Changing a minibinder against a protein tyrosine phosphatase

The target was a protein tyrosine phosphatase from Streptomyces gilvosporeus.

Target sequence: MVLIMHISFICTGNICRSPMAALVFQVHLRKAGIADRVSVTSAGTGAWHTGKRIDERAAHVLSARGYPVHHVAAQLGQRDLDANLFVAMDSSHVAALKERLRAAECSEVPEADERIRLLRSFSPE

Starting binder: MSEEERAFLKALLEYFAKQVAEAEEEAEEEFFENGKGPGEYDEEYLERFFEILDDYSKEKMEEFFKKYRKLR

Predicted starting complex, target first:
């Protein structure tokens, strides 16, 4: 059994952007036949919505197109800190994520910063 | 996960993330032109964002998987 890759999508509330991205990405992993070897999570930098379902508007859009909608909002925590890669939805999420990683590890680990990719960095525009 | 699978996963994620980023940019540009600013996530914005993302996903991801199938 090879090591399972863990990818986590990060936004503020974890009820819209990050769970939509994670749910859609999981569908593509299944189409590619590697879903059993990749763990996909999403989390928020804030705690305001912890325990809530995905935003109703996002759920409506997803379900209308046949995507799964099951999601429970979570604040960024220990589950997510072991991710091999974080995809941050905007620069404020990058900053918050760096703070949490630094605090959790109690050390300066340059590799933690290398695990964070800003979503817009994947678009040349 | 094998080295080949890791490379494929990286390519898949990069292609997908590019689609998400482009969909977000296009939706924001439309809403910015209509007087709404970045980060204003009302129902109209969310529906437009996902519509663009889903259209990209249907077209661009099919192209990606066609290339992947040819490599298999």
């Amino acid at each position: 059994m090879v090591l399972i890759m863990h990818i986590s999508f990060i936004c503020t509330g974890n009820i819209c952007r990050s769970p939509m991205a994670a749910l859609v990405f999981q569908v593509h992993l299944r189409k590619a036949g590697i879903a059993d070897r990749v763990s996909v999570t999403s989390a928020g930098t804030g705690a305001w919505h912890t325990g809530k379902r995905i935003d109703e508007r996002a759920a409506h859009v997803l379900s209308a197109r046949g995507y799964p909608v099951h999601h429970v909002a979570a604040q960024l925590g220990q589950r997510d800190l072991d991710a091999n890669l974080f995809v941050a939805m905007d620069s404020s999420h990058v900053a918050a994520l760096k703070e949490r990683l630094r605090a959790a590890e109690c050390s300066e680990v340059p590799e933690a910063d290398e695990r964070i990719r800003l979503l817009r960095s994947f678009s040349p525009e | 996960m094998s080295e080949e699978e890791r490379a494929f996963l990286k390519a898949l994620l990069e292609y997908f993330a590019k689609q998400v980023a482009e969909a977000e940019e296009e939706a924001e540009e439309e809403f910015f032109e209509n007087g709404k600013g970045p980060g204003e996530y009302d129902e109209e914005y969310l529906e437009r964002f996902f519509e663009i993302l889903d259209d990209y996903s249907k077209e661009k991801m099919e192209e990606f998987f066609k290339k992947y199938r040819k490599l298999r």

All structures and binding effects here were computed rather than measured, and would need experiments to confirm them.

The first mutant carried M1V, V20N and A21L, and the outcome was a binder predicted to be far looser than the starting design. The binder's M1 had rested on target M5 and R37, while V20 and A21, in its first helix, lay against target L119. The mutant could not be placed reliably, so its contacts offered no explanation. The starting design remained the incumbent, the best so far.

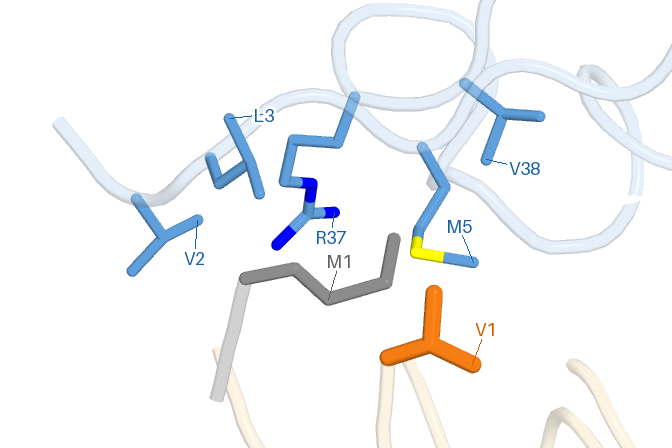
M1V laid onto the earlier pose near target M5 and R37, with the old side chain gray, the new one orange and target residues blue. These views use one predicted model apiece and draw its polar contacts as dashes; the text goes by what most predictions agree on, which may be fewer bonds.

Think of the second mutant, A21L, L46R, F50G and E51K, as a predicted downgrade to binding. In the binder's second helix, F50 had covered a largely nonpolar patch around target M20, V24 and V61, and L46 had touched target C16 and R57. No dependable pose emerged, but glycine may have weakened the helix, and arginine may have repelled target R57.

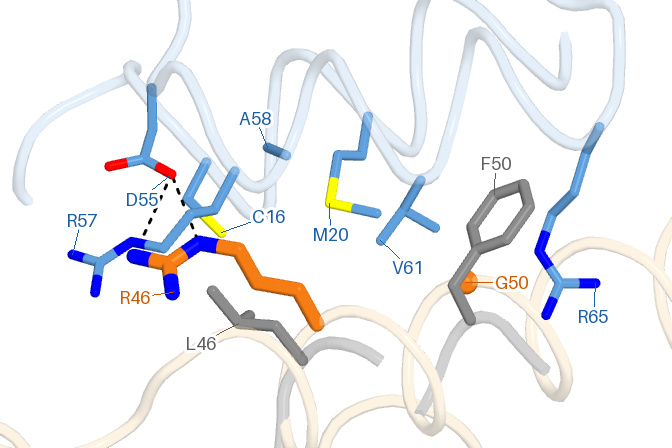
L46R and F50G near target C16, M20, R57 and V61.

For A21E, F50A and D54I, the predicted direction of binding was upward, and this mutant became the incumbent. The binder shifted, and its A50 kept only target M20 and V61. Its I54 gave up aspartate's hydrogen bond to target Y67 and settled against target V61, L62, R65 and Y67, apparently taking over much of the lost ring's job. Binder E21 added a hydrogen bond to the backbone of target R120. No single change could be given the credit.

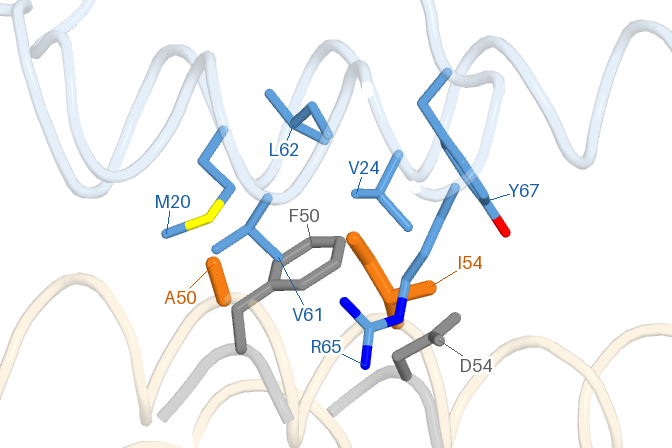
F50A and D54I with target M20, V61, L62, R65 and Y67.

The modeled complex suggested that K10R, E25Y and E47D left binding about unchanged, so the incumbent stayed. Binder position 10 still touched target L85, and position 25 still had no lasting partner. The shorter acid at 47 formed a salt bridge with target R65 instead of R57, perhaps an even trade.

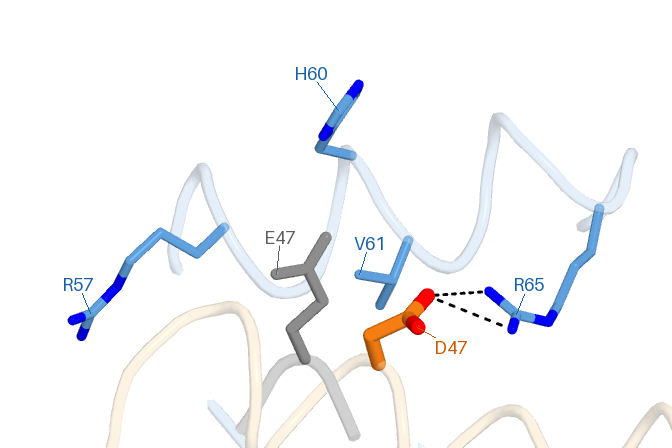
E47D with target R57, V61 and R65.

Versus the incumbent, the mutant with L46F, E47R, E51R and F65Y was predicted to bind worse. Binder F46 reached more of the target, and Y65 hydrogen-bonded to target H28. However, the new arginines hardly engaged, and the salt bridge from binder E47 to target R57 disappeared. Positive charge probably suited the surface around target R57 and R65 poorly.

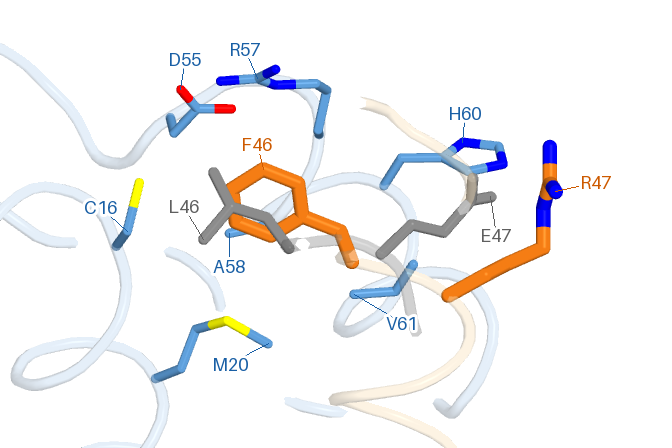
L46F and E47R with target C16, M20, R57 and V61.

After E5W, S57N, F65Q and R69T, the binder was expected to hold on more loosely than the incumbent. Its W5 lay against target I4, I34 and R37 but could not replace glutamate's salt bridge to R37. Binder positions 57 and 65 both let go of target H28, while 69 had scarcely been involved. Those losses may have outweighed the new packing.

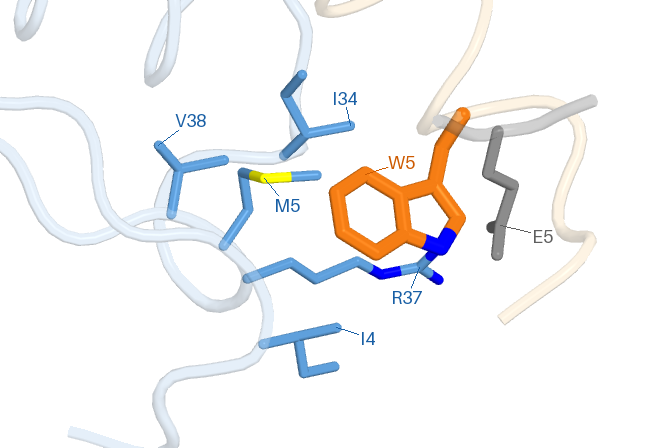
E5W with target I4, I34 and R37.

Next came K10V, V20M, E43Y and M61K, with a predicted outcome of much looser binding. In a shifted pose, binder M20 reached target F9, A21 and M89, but V10 lost target L85 and Y43 forfeited the salt bridge to target R57. Binder K61 left target F25 and sat near target K31, where like charges may have repelled.

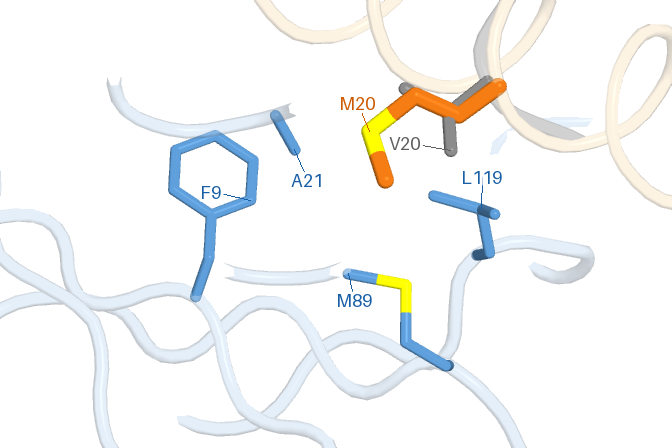
V20M with target F9, A21, M89 and L119.

Think of E5L, L9M, A17N and F65Y as a large downgrade in predicted binding. The incumbent's E5 had paired with target R37, and its L9 had nestled against target I4, M5 and V38. Losing the acid may again have mattered, but without a trustworthy pose the cause stayed open.

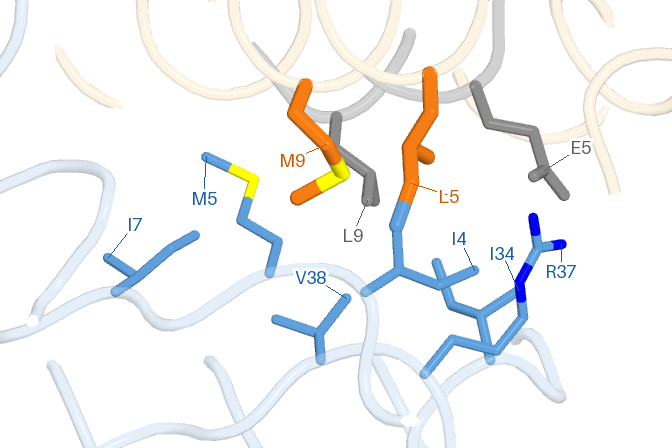
L9M and E5L near target I4, M5, R37 and V38.

With L9G, E43Y, A50I and M61I, computed binding went sharply downward. Both new isoleucines touched more of the target, but binder G9 only grazed target I4 and M5. The pose moved, and binder L12 and L13 came away from target F25. Extra packing by the second helix apparently could not make up for a loosened first helix.

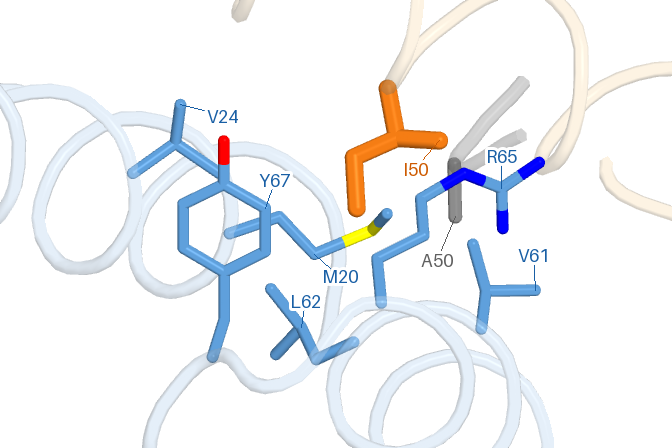
A50I with target M20, V24, V61, L62 and R65.

The model suggested that L13R, F49I and D55Q greatly loosened binding. Binder L13 had sat among target I7, F25, L85 and V87, a greasy site likely to reject a charge. In the shifted pose, the arginine instead hydrogen-bonded to the backbone of target N84. Binder position 49 also lost target R17, and 55 lost its salt bridge to target R65.

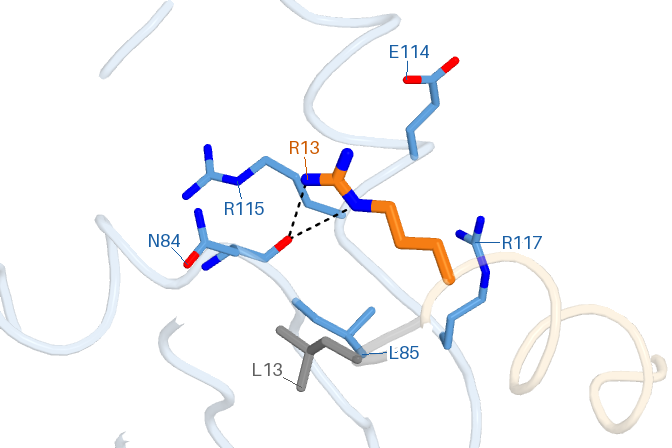
L13R, with the old binder laid onto the new pose, near target N84, L85 and R117.

Against the incumbent, M1H, E25Y, A50P and R69M gave worse predicted binding. Binder H1 lost target I4, Y25 found target S123, and M69 had no steady partner. Binder P50 kept alanine's neighbors and added target A58, so any cost there may have come from proline straining the helix.

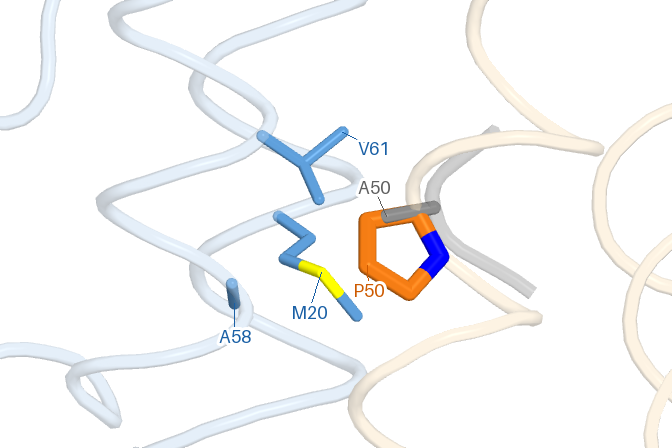
A50P with target M20, A58 and V61.

After F16R, Y41F, E43F and F49L, the modeled grip was looser than the incumbent's. Binder F16 had lain against target F9, A21, V24 and F25, whereas R16 found no stable contact and the binder took a different pose. That nonpolar surface probably disfavored a charge, although binder F43 also gave up the salt bridge to target R57.

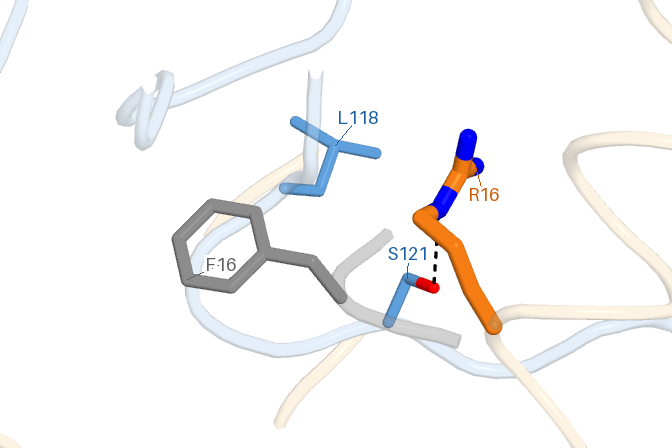
F16R, with the old binder laid onto the new pose, near target L118 and S121.

For M1F, L13S, F16I and K58E, the outcome was a binder predicted to be looser. Its F1 spread over target L3, I4 and M5, and its E58 hydrogen-bonded to target Y67. But binder S13 retained only target L85, and I16 only target F9 and F25, suggesting that these smaller side chains underfilled the hydrophobic site.

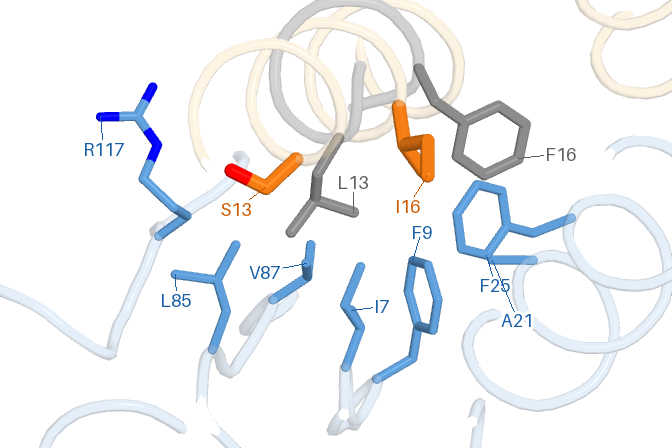
L13S and F16I with target I7, F9, F25 and L85.

Think of F16K, A17V, L53I and R69E as a steep predicted downgrade. Binder V17 met target R117 and I53 added target A21 and L119, but K16, like arginine before it, had no lasting contact. The pose shifted, and binder L13 lost target L85. A charge at 16 was again a plausible cause.

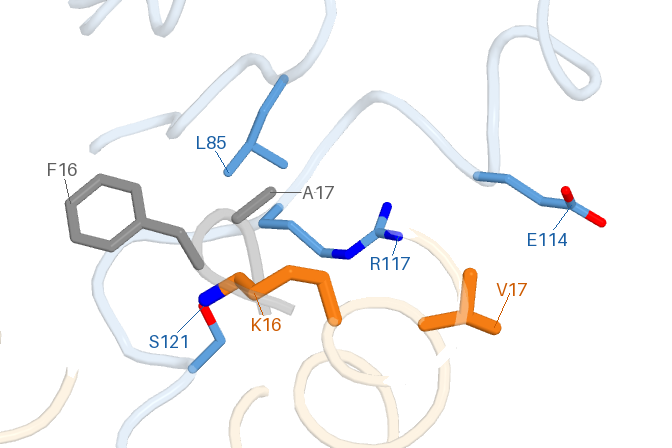
F16K and A17V, with the old binder laid onto the new pose, near target L85, E114 and R117.

For L9I, E14D, A17I and E24F, predicted binding moved upward, making this the new incumbent. Binder I9 kept target M5 and V38, and D14 preserved the salt bridge to target R117. Where alanine had merely brushed target L119, binder I17 pressed against both R117 and L119. Binder F24 traded a salt bridge with target R17 for contact with target R120, S121 and F122. The added packing may have helped, though the pose also shifted.

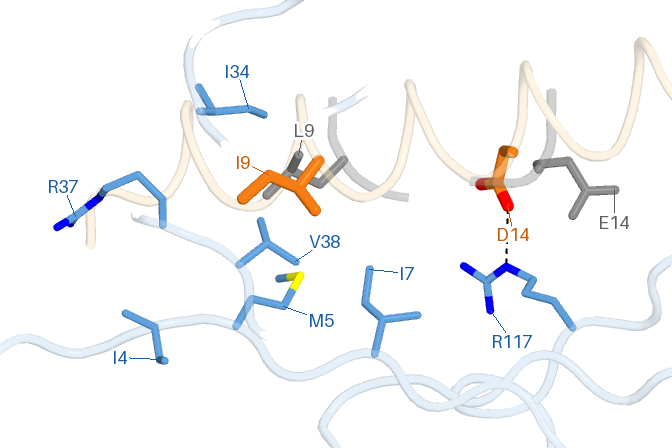
L9I and E14D with target M5, V38 and R117.

The modeled complex suggested that Y15V, L46A, F65L and R72Q tightened binding, and these changes were kept. Binder positions 15 and 72 had no steady contacts before or after. Position 46 moved from target C16, R57 and A58 to D55, while binder L65 kept target K31 and A32 but lost H28. Smaller side chains may have let the binder reseat, since its F16 regained target F9 and A21. Its F24 now rested on target R17.

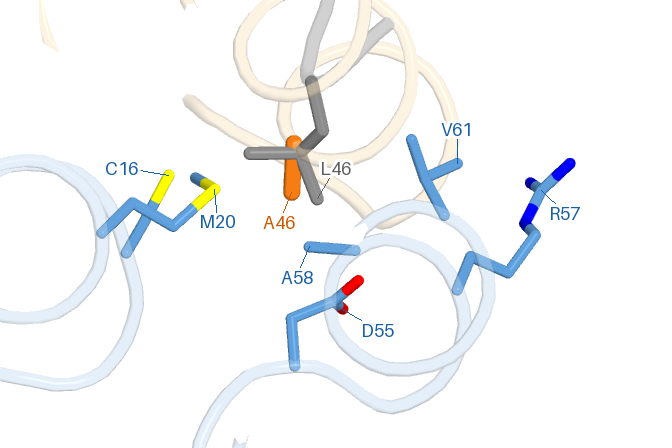
L46A with target C16, D55, R57 and A58.

That mutant was the best overall, predicted to bind far better than the start. It carried L9I, E14D, Y15V, A17I, A21E, E24F, L46A, F50A, D54I, F65L and R72Q.

Final binder: MSEEERAFIKALLDVFIKQVEEAFEEAEEEFFENGKGPGEYDEEYAERFAEILIDYSKEKMEEFLKKYRKLQ

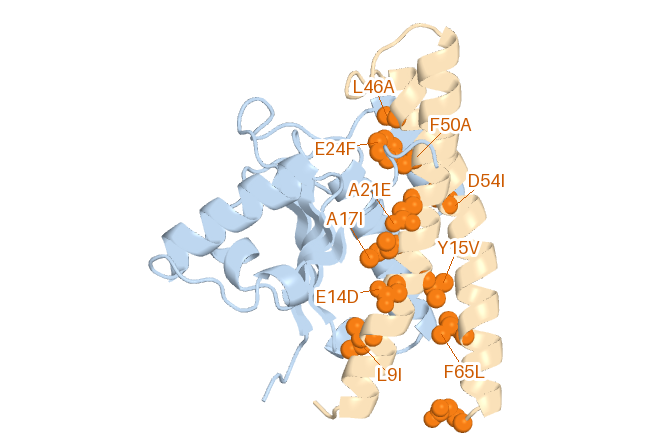
The final complex, with the target pale blue, the binder pale orange and side chains that differ from the start as orange spheres.

So what did this target want? Changes always came in groups, so the lessons are inferences. The predictions favored a hydrophobic face on the binder's first helix: isoleucine or leucine at 9, leucine at 13, phenylalanine at 16 and isoleucine at 17, covering target M5, F9, F25, V87 and L119. On the second helix, they favored alanines at 46 and 50, with larger nonpolar residues at 54 and 65.

Around that core, they favored binder acids at 5 for target R37, at 14 for R117, at 43 and 47 for R57, and at 55 for R65, plus hydrogen bonds from binder E21 to the target's R120 backbone and binder S57 to target H28. They disfavored mutants with charged or smaller side chains at binder 13 and 16, glycine or proline within the helices, and positive charge facing target R57 and R65.